# Side-chain choices in a minibinder against aminoglycoside-2''-adenylyltransferase

Our target is aminoglycoside-2''-adenylyltransferase from Kribbella. The site combines a helix near the start of its chain with neighboring loops, which offer both hydrophobic and acidic side chains.

The target sequence: MHLEVLNAVRALFAAYPSRYWIAGGWALDLFADRVRRPHTDVDVLVLARDLDLVAATFTDPRPTVENPNTGDQRPWEPGETLTPGPDVLAFPDDLFPAPVRIILAASDGDDWIYHRGRGTVRKPLDEITLTTTDGIPYLAPELVLLFKSRSDRPKDTDDFNDVAANLDPTRRAWLHDHIAPRHPNHPWLPALT

The starting binder, 83 residues long: SKLKKMLEKEYAMYDSKWEIYSMAAKATQKKIDALKAKMASEGATEEDKAELAELKSNYKTVKAKAEKYYKEKMAVKAKLKKQ

The predicted pose of the binder on its target:
Amino acid sequence: MHLEVLNAVRALFAAYPSRYWIAGGWALDLFADRVRRPHTDVDVLVLARDLDLVAATFTDPRPTVENPNTGDQRPWEPGETLTPGPDVLAFPDDLFPAPVRIILAASDGDDWIYHRGRGTVRKPLDEITLTTTDGIPYLAPELVLLFKSRSDRPKDTDDFNDVAANLDPTRRAWLHDHIAPRHPNHPWLPALT
Amino acid sequence: SKLKKMLEKEYAMYDSKWEIYSMAAKATQKKIDALKAKMASEGATEEDKAELAELKSNYKTVKAKAEKYYKEKMAVKAKLKKQ
């Protein structure tokens, strides 16, 4: 089941001429090299600067713009600007074993950029990238956990607890240093020292 | 060559679309088979009959797209063999 959706994403992006990453809980499973829990969907990260390539590649099946808070969908117009964070592209759900969504990231040259709260987090694109032996690119675990650190969902804390012990010191320090300034009392910080 | 690289990109595009719709057709057939088995063993509800009709309609659509993109990719493959 889980392998089927990742194979579908690989087929979907096979002709995509720019970078993409498996994100979210699936990326953590790929890092752990095991399926840790069921996932309701798969998120695929692309760079917002590449939206023209996304539109040119995905003419059929063609994604719609989804409001992630309501689930409402509308056509995605050619040339339309989408905002990293609030804007999500959704593929037709009936085509895949689970819902497939494109989420957007900001970038600056060779850096991934994350605008949240009082500052900008950045990391080289090569450093956010891990790849399975079969060639599936996915987000580094410290990025996925940074996103999840803002969540109240119990499954996001479970994801942290499952993965944190397996983070090497460099990834653990990076995650600590990007949570602590914004949230000095965050409950994950004792485990990241 | 420039032409060969263009044809290889075109082939990859049609092959990706063919694979997606082939996978969707296969998955839809599995859902049809499972629903038919449920209806046979537990009795068919009106909701089951409506779902089956929708699945069969979807199957026809995704199967037709898989066949379309198969033909397209094979036409490009033939052009590549002439290079």

All structures here are computed, and the effect of each mutation is inferred from a prediction rather than measured.

At the start, the binder's first helix lays E19, I20, M23 and A24 across a surface formed by target N7, A8, A11, L12, P61, L95 and F96. On the same helix, S16, K17 and Y21 make hydrogen bonds, while K65 and Y69 reach target D60 from the second helix. Each trial mutates the baseline, meaning the best binder so far.

## Trial 1: A12L and I20M

Are A12L and I20M neutral as far as binding goes? No, the pair is predicted to be detrimental. Leucine rests against target A15, which alanine only grazed. Methionine keeps isoleucine's contacts with target L12, P61 and F96 but loses A11. An unbranched, flexible chain may fit this patch less well, though either mutation could be responsible. We keep the starting design.

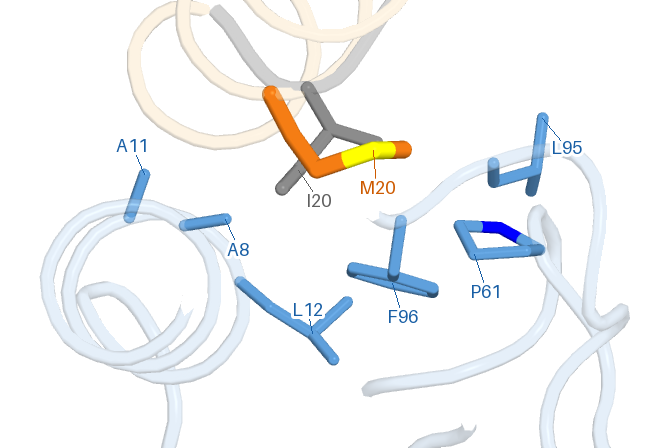
Binder I20M, with the old side chain in gray and the new in orange, among target A8, A11, L12, P61, L95 and F96 in blue. Only one of the repeated predictions is pictured each time, with dashes for its possible hydrogen bonds; some don't hold up in repeat predictions, and the text doesn't count them.

## Trial 2: K65V

Is binding impaired by K65V? Yes, the prediction is severely impaired binding. Binder K65 lies against target D60 and forms a salt bridge with it. Valine is short and uncharged, and the variant has no reliable placement on the target, suggesting that lysine's reach and charge matter. Lysine stays.

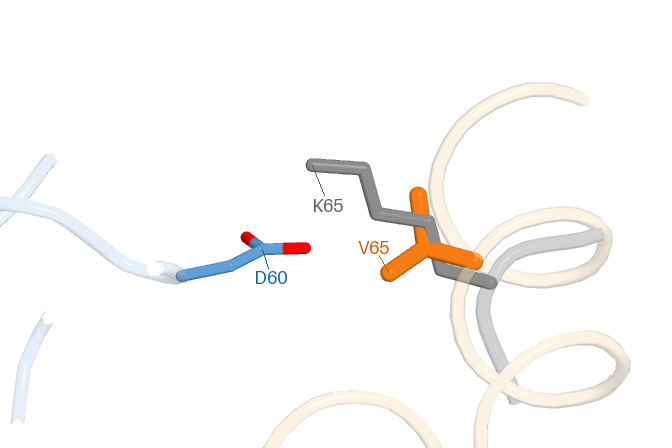
K65V beside target D60, with the variant laid onto the baseline's pose.

## Trial 3: A12W and M23T

Relative to the baseline, does A12W with M23T give a tighter or a looser binder? Much looser, by prediction, so both are dropped. Tryptophan adds bulk near target A15, while threonine shortens a side chain that covered target N7 and A8. Crowding or lost packing could explain this, but the modelled complex is too uncertain to tell.

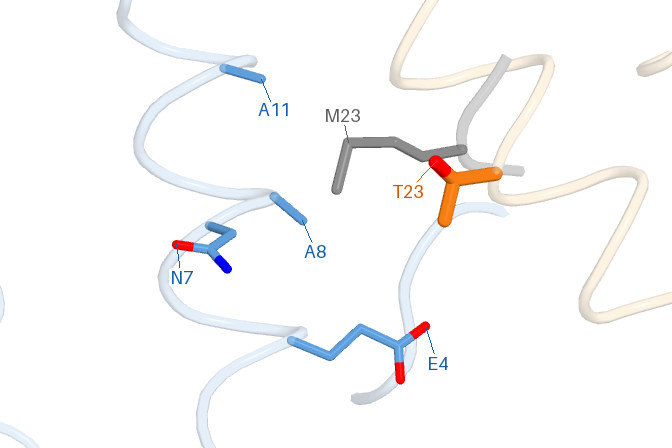
M23T with target E4, N7, A8 and A11.

## Trial 4: S16I

Is S16I a neutral change? No, it is computed to be highly detrimental. Binder S16 hydrogen-bonds to the backbone of target A11. Isoleucine has no hydroxyl and needs more room, which may be why no convincing bound arrangement emerges. The baseline stands.

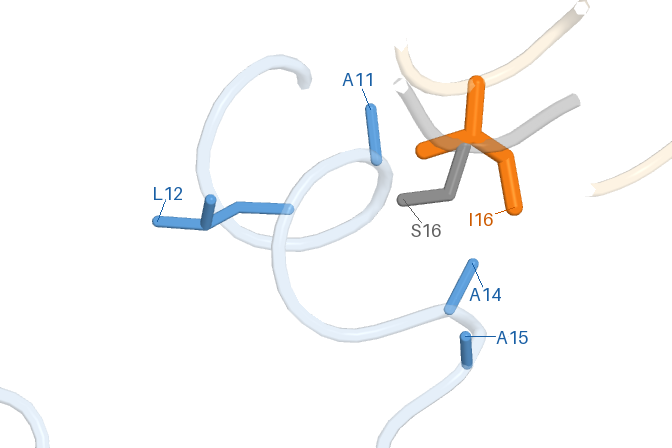
S16I near target A11, L12, A14 and A15.

## Trial 5: N58Y and K65H

Does binding suffer with N58Y and K65H? Yes, predicted binding suffers greatly, and neither is kept. Binder N58 only brushed target D94, and we cannot say where tyrosine settles because the docking is unresolved. Histidine, shorter than lysine and mostly neutral, is probably a poor partner for target D60. That agrees with K65V, although the tyrosine may contribute.

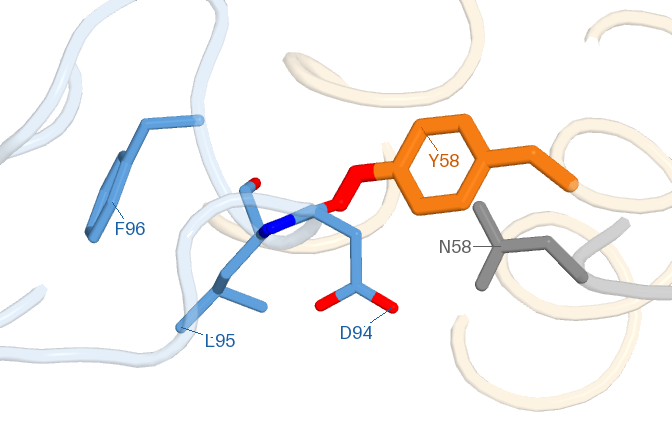
N58Y beside target D94, L95 and F96.

## Trial 6: S16T and Y69K

Do S16T and Y69K tighten or loosen the binder's hold? They are predicted to loosen it sharply, so we discard them. Threonine retains a hydroxyl but adds a methyl group near the backbone of target A11. Lysine removes a ring that packed against and hydrogen-bonded to target D60. A positive charge might seem to suit that aspartate, yet the pair yields no dependable pose.

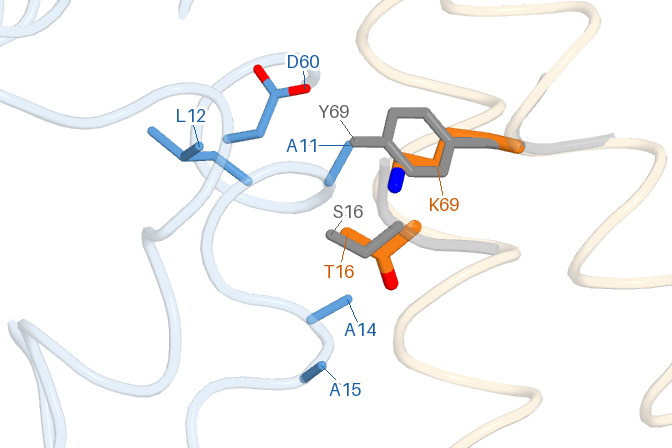
S16T and Y69K laid onto the baseline's pose, with target A11, L12, A14, A15 and D60.

## Trial 7: M13R

Does M13R leave binding as it was? No, the computed effect is very harmful, and methionine stays. Binder M13 only skims target A15, so the contacts do not explain why the variant cannot be placed with confidence. A charged group may be unwelcome beside this nonpolar spot.

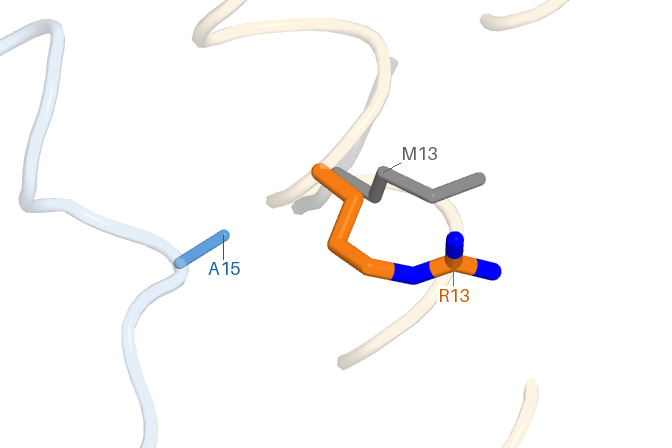
M13R next to target A15.

## Trial 8: M13E and Y69F

Is binding weakened by M13E and Y69F? Yes, drastically in the prediction, and we keep neither. Glutamate puts a charge near target A15, while phenylalanine lacks the hydroxyl that bonded to target D60. With no trustworthy structure, it is tempting to blame that hydroxyl, but remember that a charged residue at binder position 13 was damaging on its own.

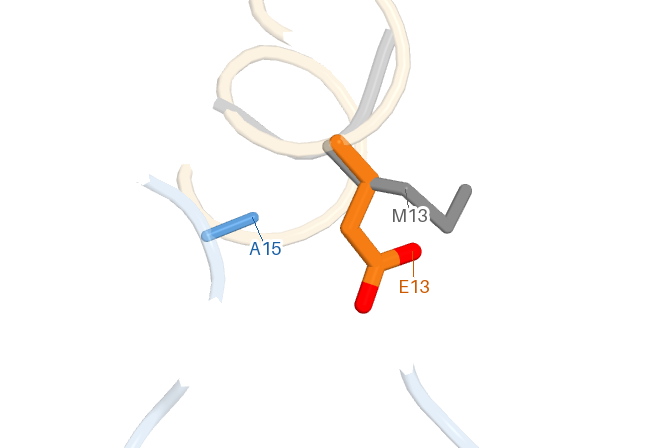
M13E next to target A15.

## Trial 9: K17L and A24Y

Is the variant with K17L and A24Y tighter or looser than the baseline? It is expected to be far looser and is set aside. Leucine cannot reproduce lysine's hydrogen bond to target T59, and tyrosine may be too large where alanine sat against target L95. The binding geometry is uncertain, leaving both explanations open.

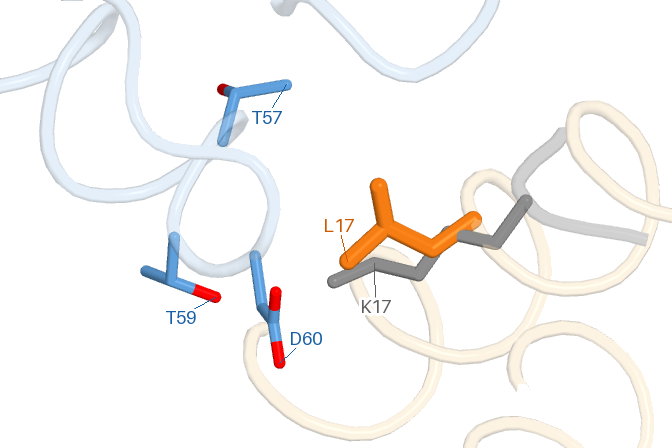
K17L with target T57, T59 and D60.

## Trial 10: Y21N and N58M

Are Y21N and N58M neutral together? No, they carry a heavy predicted cost, so the baseline holds. Binder Y21 hydrogen-bonds to target D60 and lies against D60, P61 and L95, linking separate loops. Asparagine is probably too small for that job. The variant finds no clear pose, and we cannot separate out the effect of methionine near target D94.

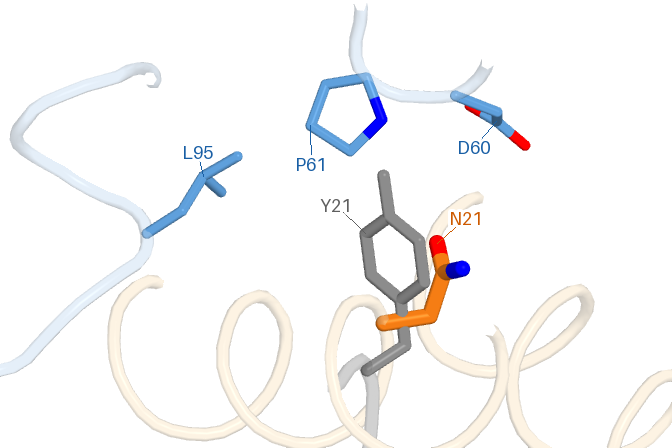
Y21N among target D60, P61 and L95.

## Trial 11: K17N and I20W

Do K17N and I20W impair binding? Yes, modelled binding falls steeply, and we still have the starting design. Asparagine may not reach target T59 as lysine did. Tryptophan may overfill isoleucine's place among target A11, L12, P61 and F96. Both ideas are inferences, since the new complex is poorly defined.

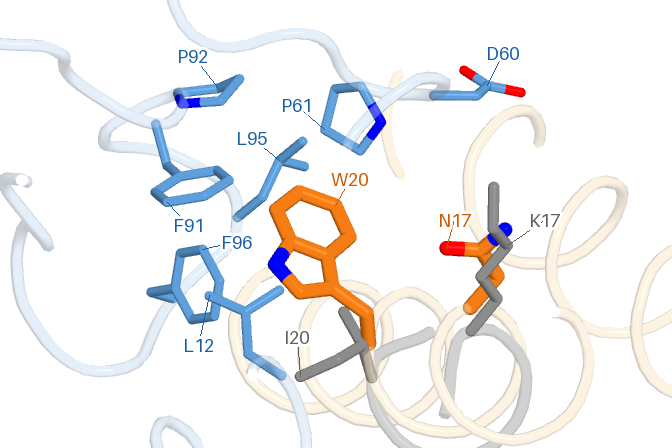
I20W and K17N with target residues including L12, D60, P61, L95 and F96.

## Trial 12: A27H and V62H

Compared with the baseline, is a binder carrying A27H and V62H tighter or looser? Tighter, according to the prediction. Binder A27 had no consistent partner, whereas histidine reaches target F96 and P97. Binder V62 barely met target L95, whereas histidine hydrogen-bonds to the backbone of target D94.

Histidine offers both a flat face for packing and nitrogens for hydrogen bonding, so the pair plausibly extends the grip on this loop. We cannot divide the credit, and both mutations enter the baseline.

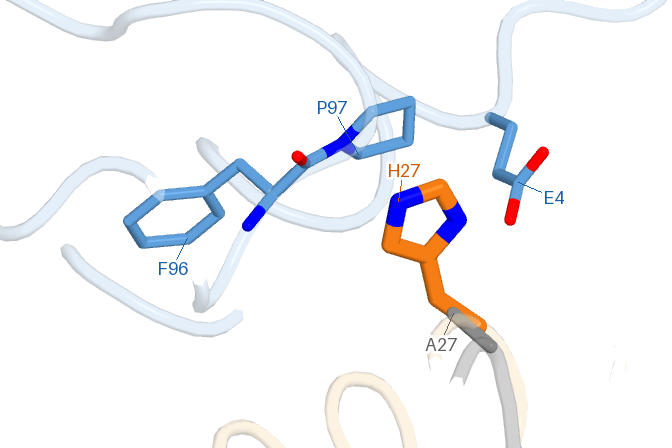
A27H with target E4, F96 and P97.

## Trial 13: K17Y and K65Y

Is it a neutral move to introduce K17Y and K65Y? No, it is predicted to be strongly detrimental, and neither goes forward. Binder Y17 keeps the hydrogen bond to target T59, adds another to the backbone of T57 and leans on D60. Binder Y65, however, loses the salt bridge and scarcely reaches target D60, while binder I20 loses target P61. Added contacts apparently cannot offset removing positive charge around the aspartate.

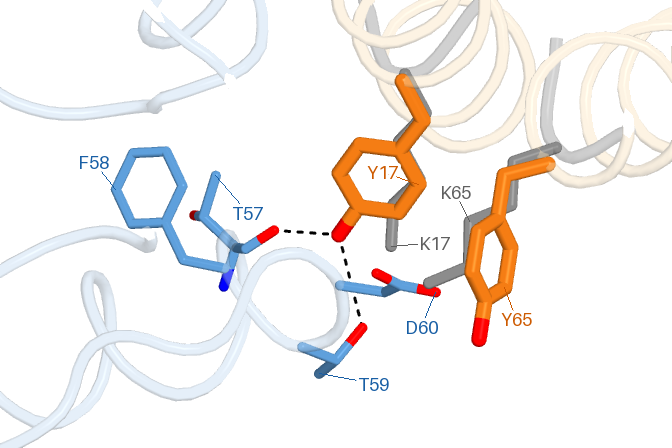
K17Y and K65Y with target T57, F58, T59 and D60.

## Trial 14: K17R and E54K

Is binding impaired by K17R and E54K? Not at all; it is predicted to be enhanced, and both join the baseline. Arginine keeps the bond to target T59, packs against target D60 and hydrogen-bonds to its backbone. Its broad, positive tip seems suited to this acidic loop, even though binder I20 and Y21 lose their packing with target P61, as does binder K65 with target D60.

Binder position 54 has no lasting target contact before or after, but its charge reversal could still contribute.

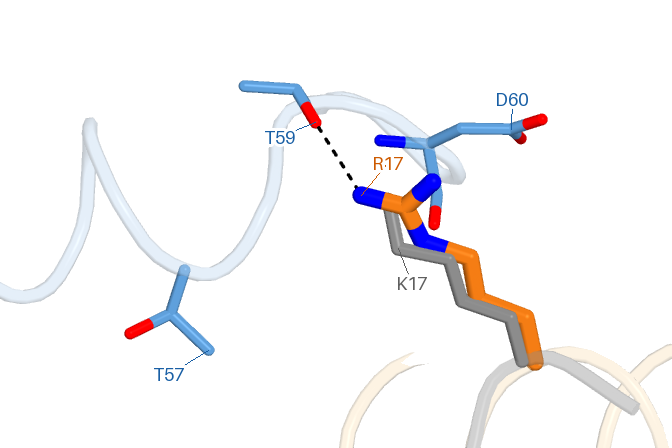
K17R beside target T57, T59 and D60.

## Trial 15: S16I

On this baseline, does S16I make a tighter or a looser binder? Looser, as computed, so serine stays. This time we can inspect the pose: isoleucine rests on target A14 and A15 but gives up the backbone bond to A11. Binder I20 gains target P61 and loses A8, while binder M23 loses target N7. Hydrophobic contact appears to be a poor exchange for serine's close polar fit.

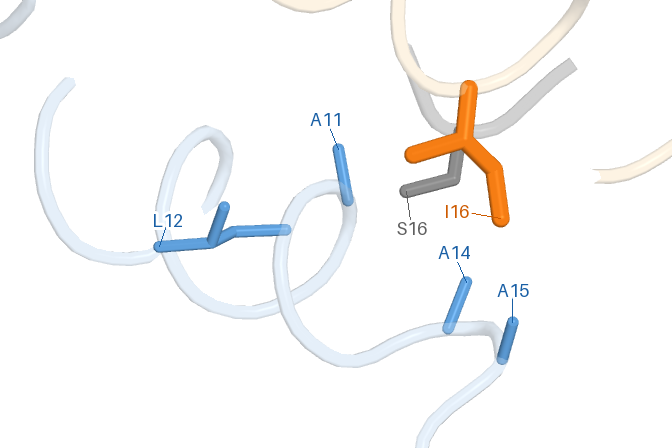
S16I with target A11, L12, A14 and A15.

## Trial 16: I20V

Is I20V neutral for binding? No, it is predicted to be beneficial, and it enters the baseline. Valine keeps target A11 and L12 and trades A8 for F96. Around it, binder S16 gains a hydrogen bond to the backbone of target L12, binder Y21 regains target P61, and binder K65 again lies against target D60. Trimming a carbon while keeping the branch may let the neighbors settle closer.

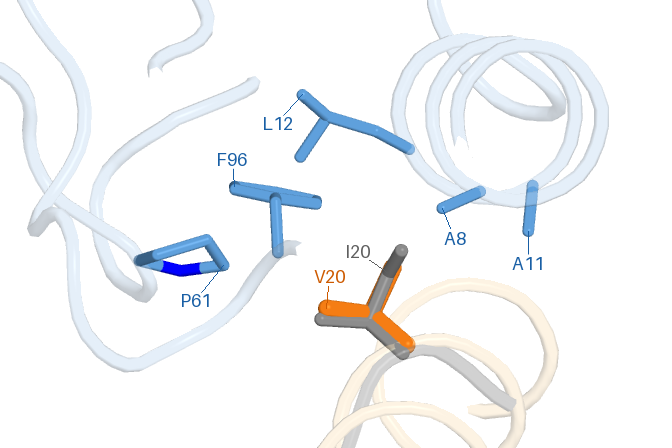
I20V among target A8, A11, L12, P61 and F96.

## Trial 17: M13I and K30H

Do M13I and K30H harm binding? No, predicted binding is roughly preserved. Isoleucine packs against target A15 more fully than methionine, while histidine gives up lysine's faint contact with target E4. These effects may be small or may cancel. With no clear gain, the baseline is unchanged.

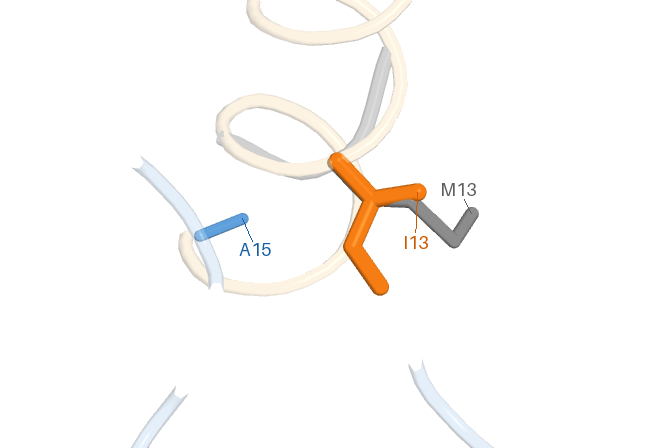
M13I next to target A15.

## Trial 18: M23F

Is the M23F variant a tighter or a looser binder than the baseline? Neither; its expected affinity is about the same. Phenylalanine keeps target A8, loses N7 and adds E4, F96 and P97, but binder V20 loses target F96. The ring may simply redistribute the packing, and methionine is retained.

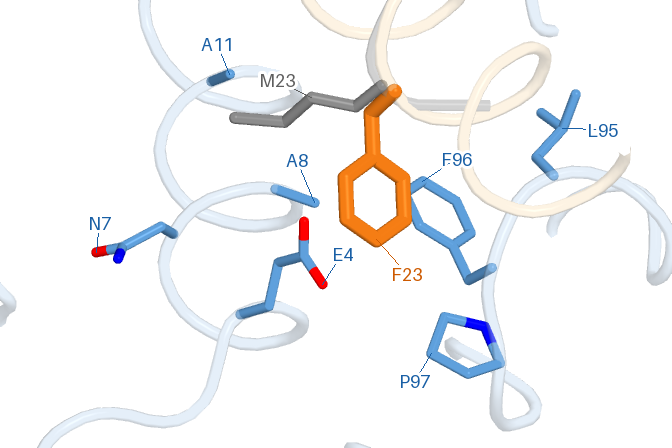
M23F with target E4, N7, A8, A11, L95, F96 and P97.

## What this target wants from a binder

The best design is the baseline from trial 16, carrying K17R, I20V, A27H, E54K and V62H. It is predicted to bind far better than the start, with a confidently modelled interface.

Its sequence: SKLKKMLEKEYAMYDSRWEVYSMAAKHTQKKIDALKAKMASEGATEEDKAELAKLKSNYKTHKAKAEKYYKEKMAVKAKLKKQ

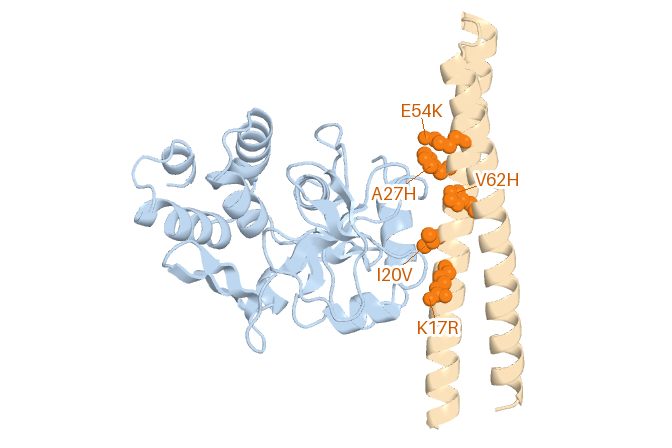
The whole final complex, with the target in pale blue, the binder in pale orange and side chains that differ from the start as orange spheres.

The predictions favor surrounding target D60 with positive charge and hydrogen-bond donors. Binder K65 supplies the salt bridge, Y21 and Y69 supply rings and hydroxyls, and R17 bonds to target T59 and the D60 backbone.

Against the target's first helix, they favor compact binder side chains: serine at 16 for backbone hydrogen bonds and valine at 20 for hydrophobic packing. Binder E19, M23 and A24 complete that surface, with phenylalanine tolerated at 23. At the loop spanning target D94 to P97, they favor binder histidines at 27 and 62, tested only together, with binder N58 also resting on target D94.

The predictions argue against replacing binder K65, placing isoleucine at 16 or putting a charge at 13. Large rings at 20 or 24 and loss of either tyrosine at 21 or 69 also look risky, although that evidence comes from paired mutations. Throughout, they favor keeping the polar network intact over merely adding contacts.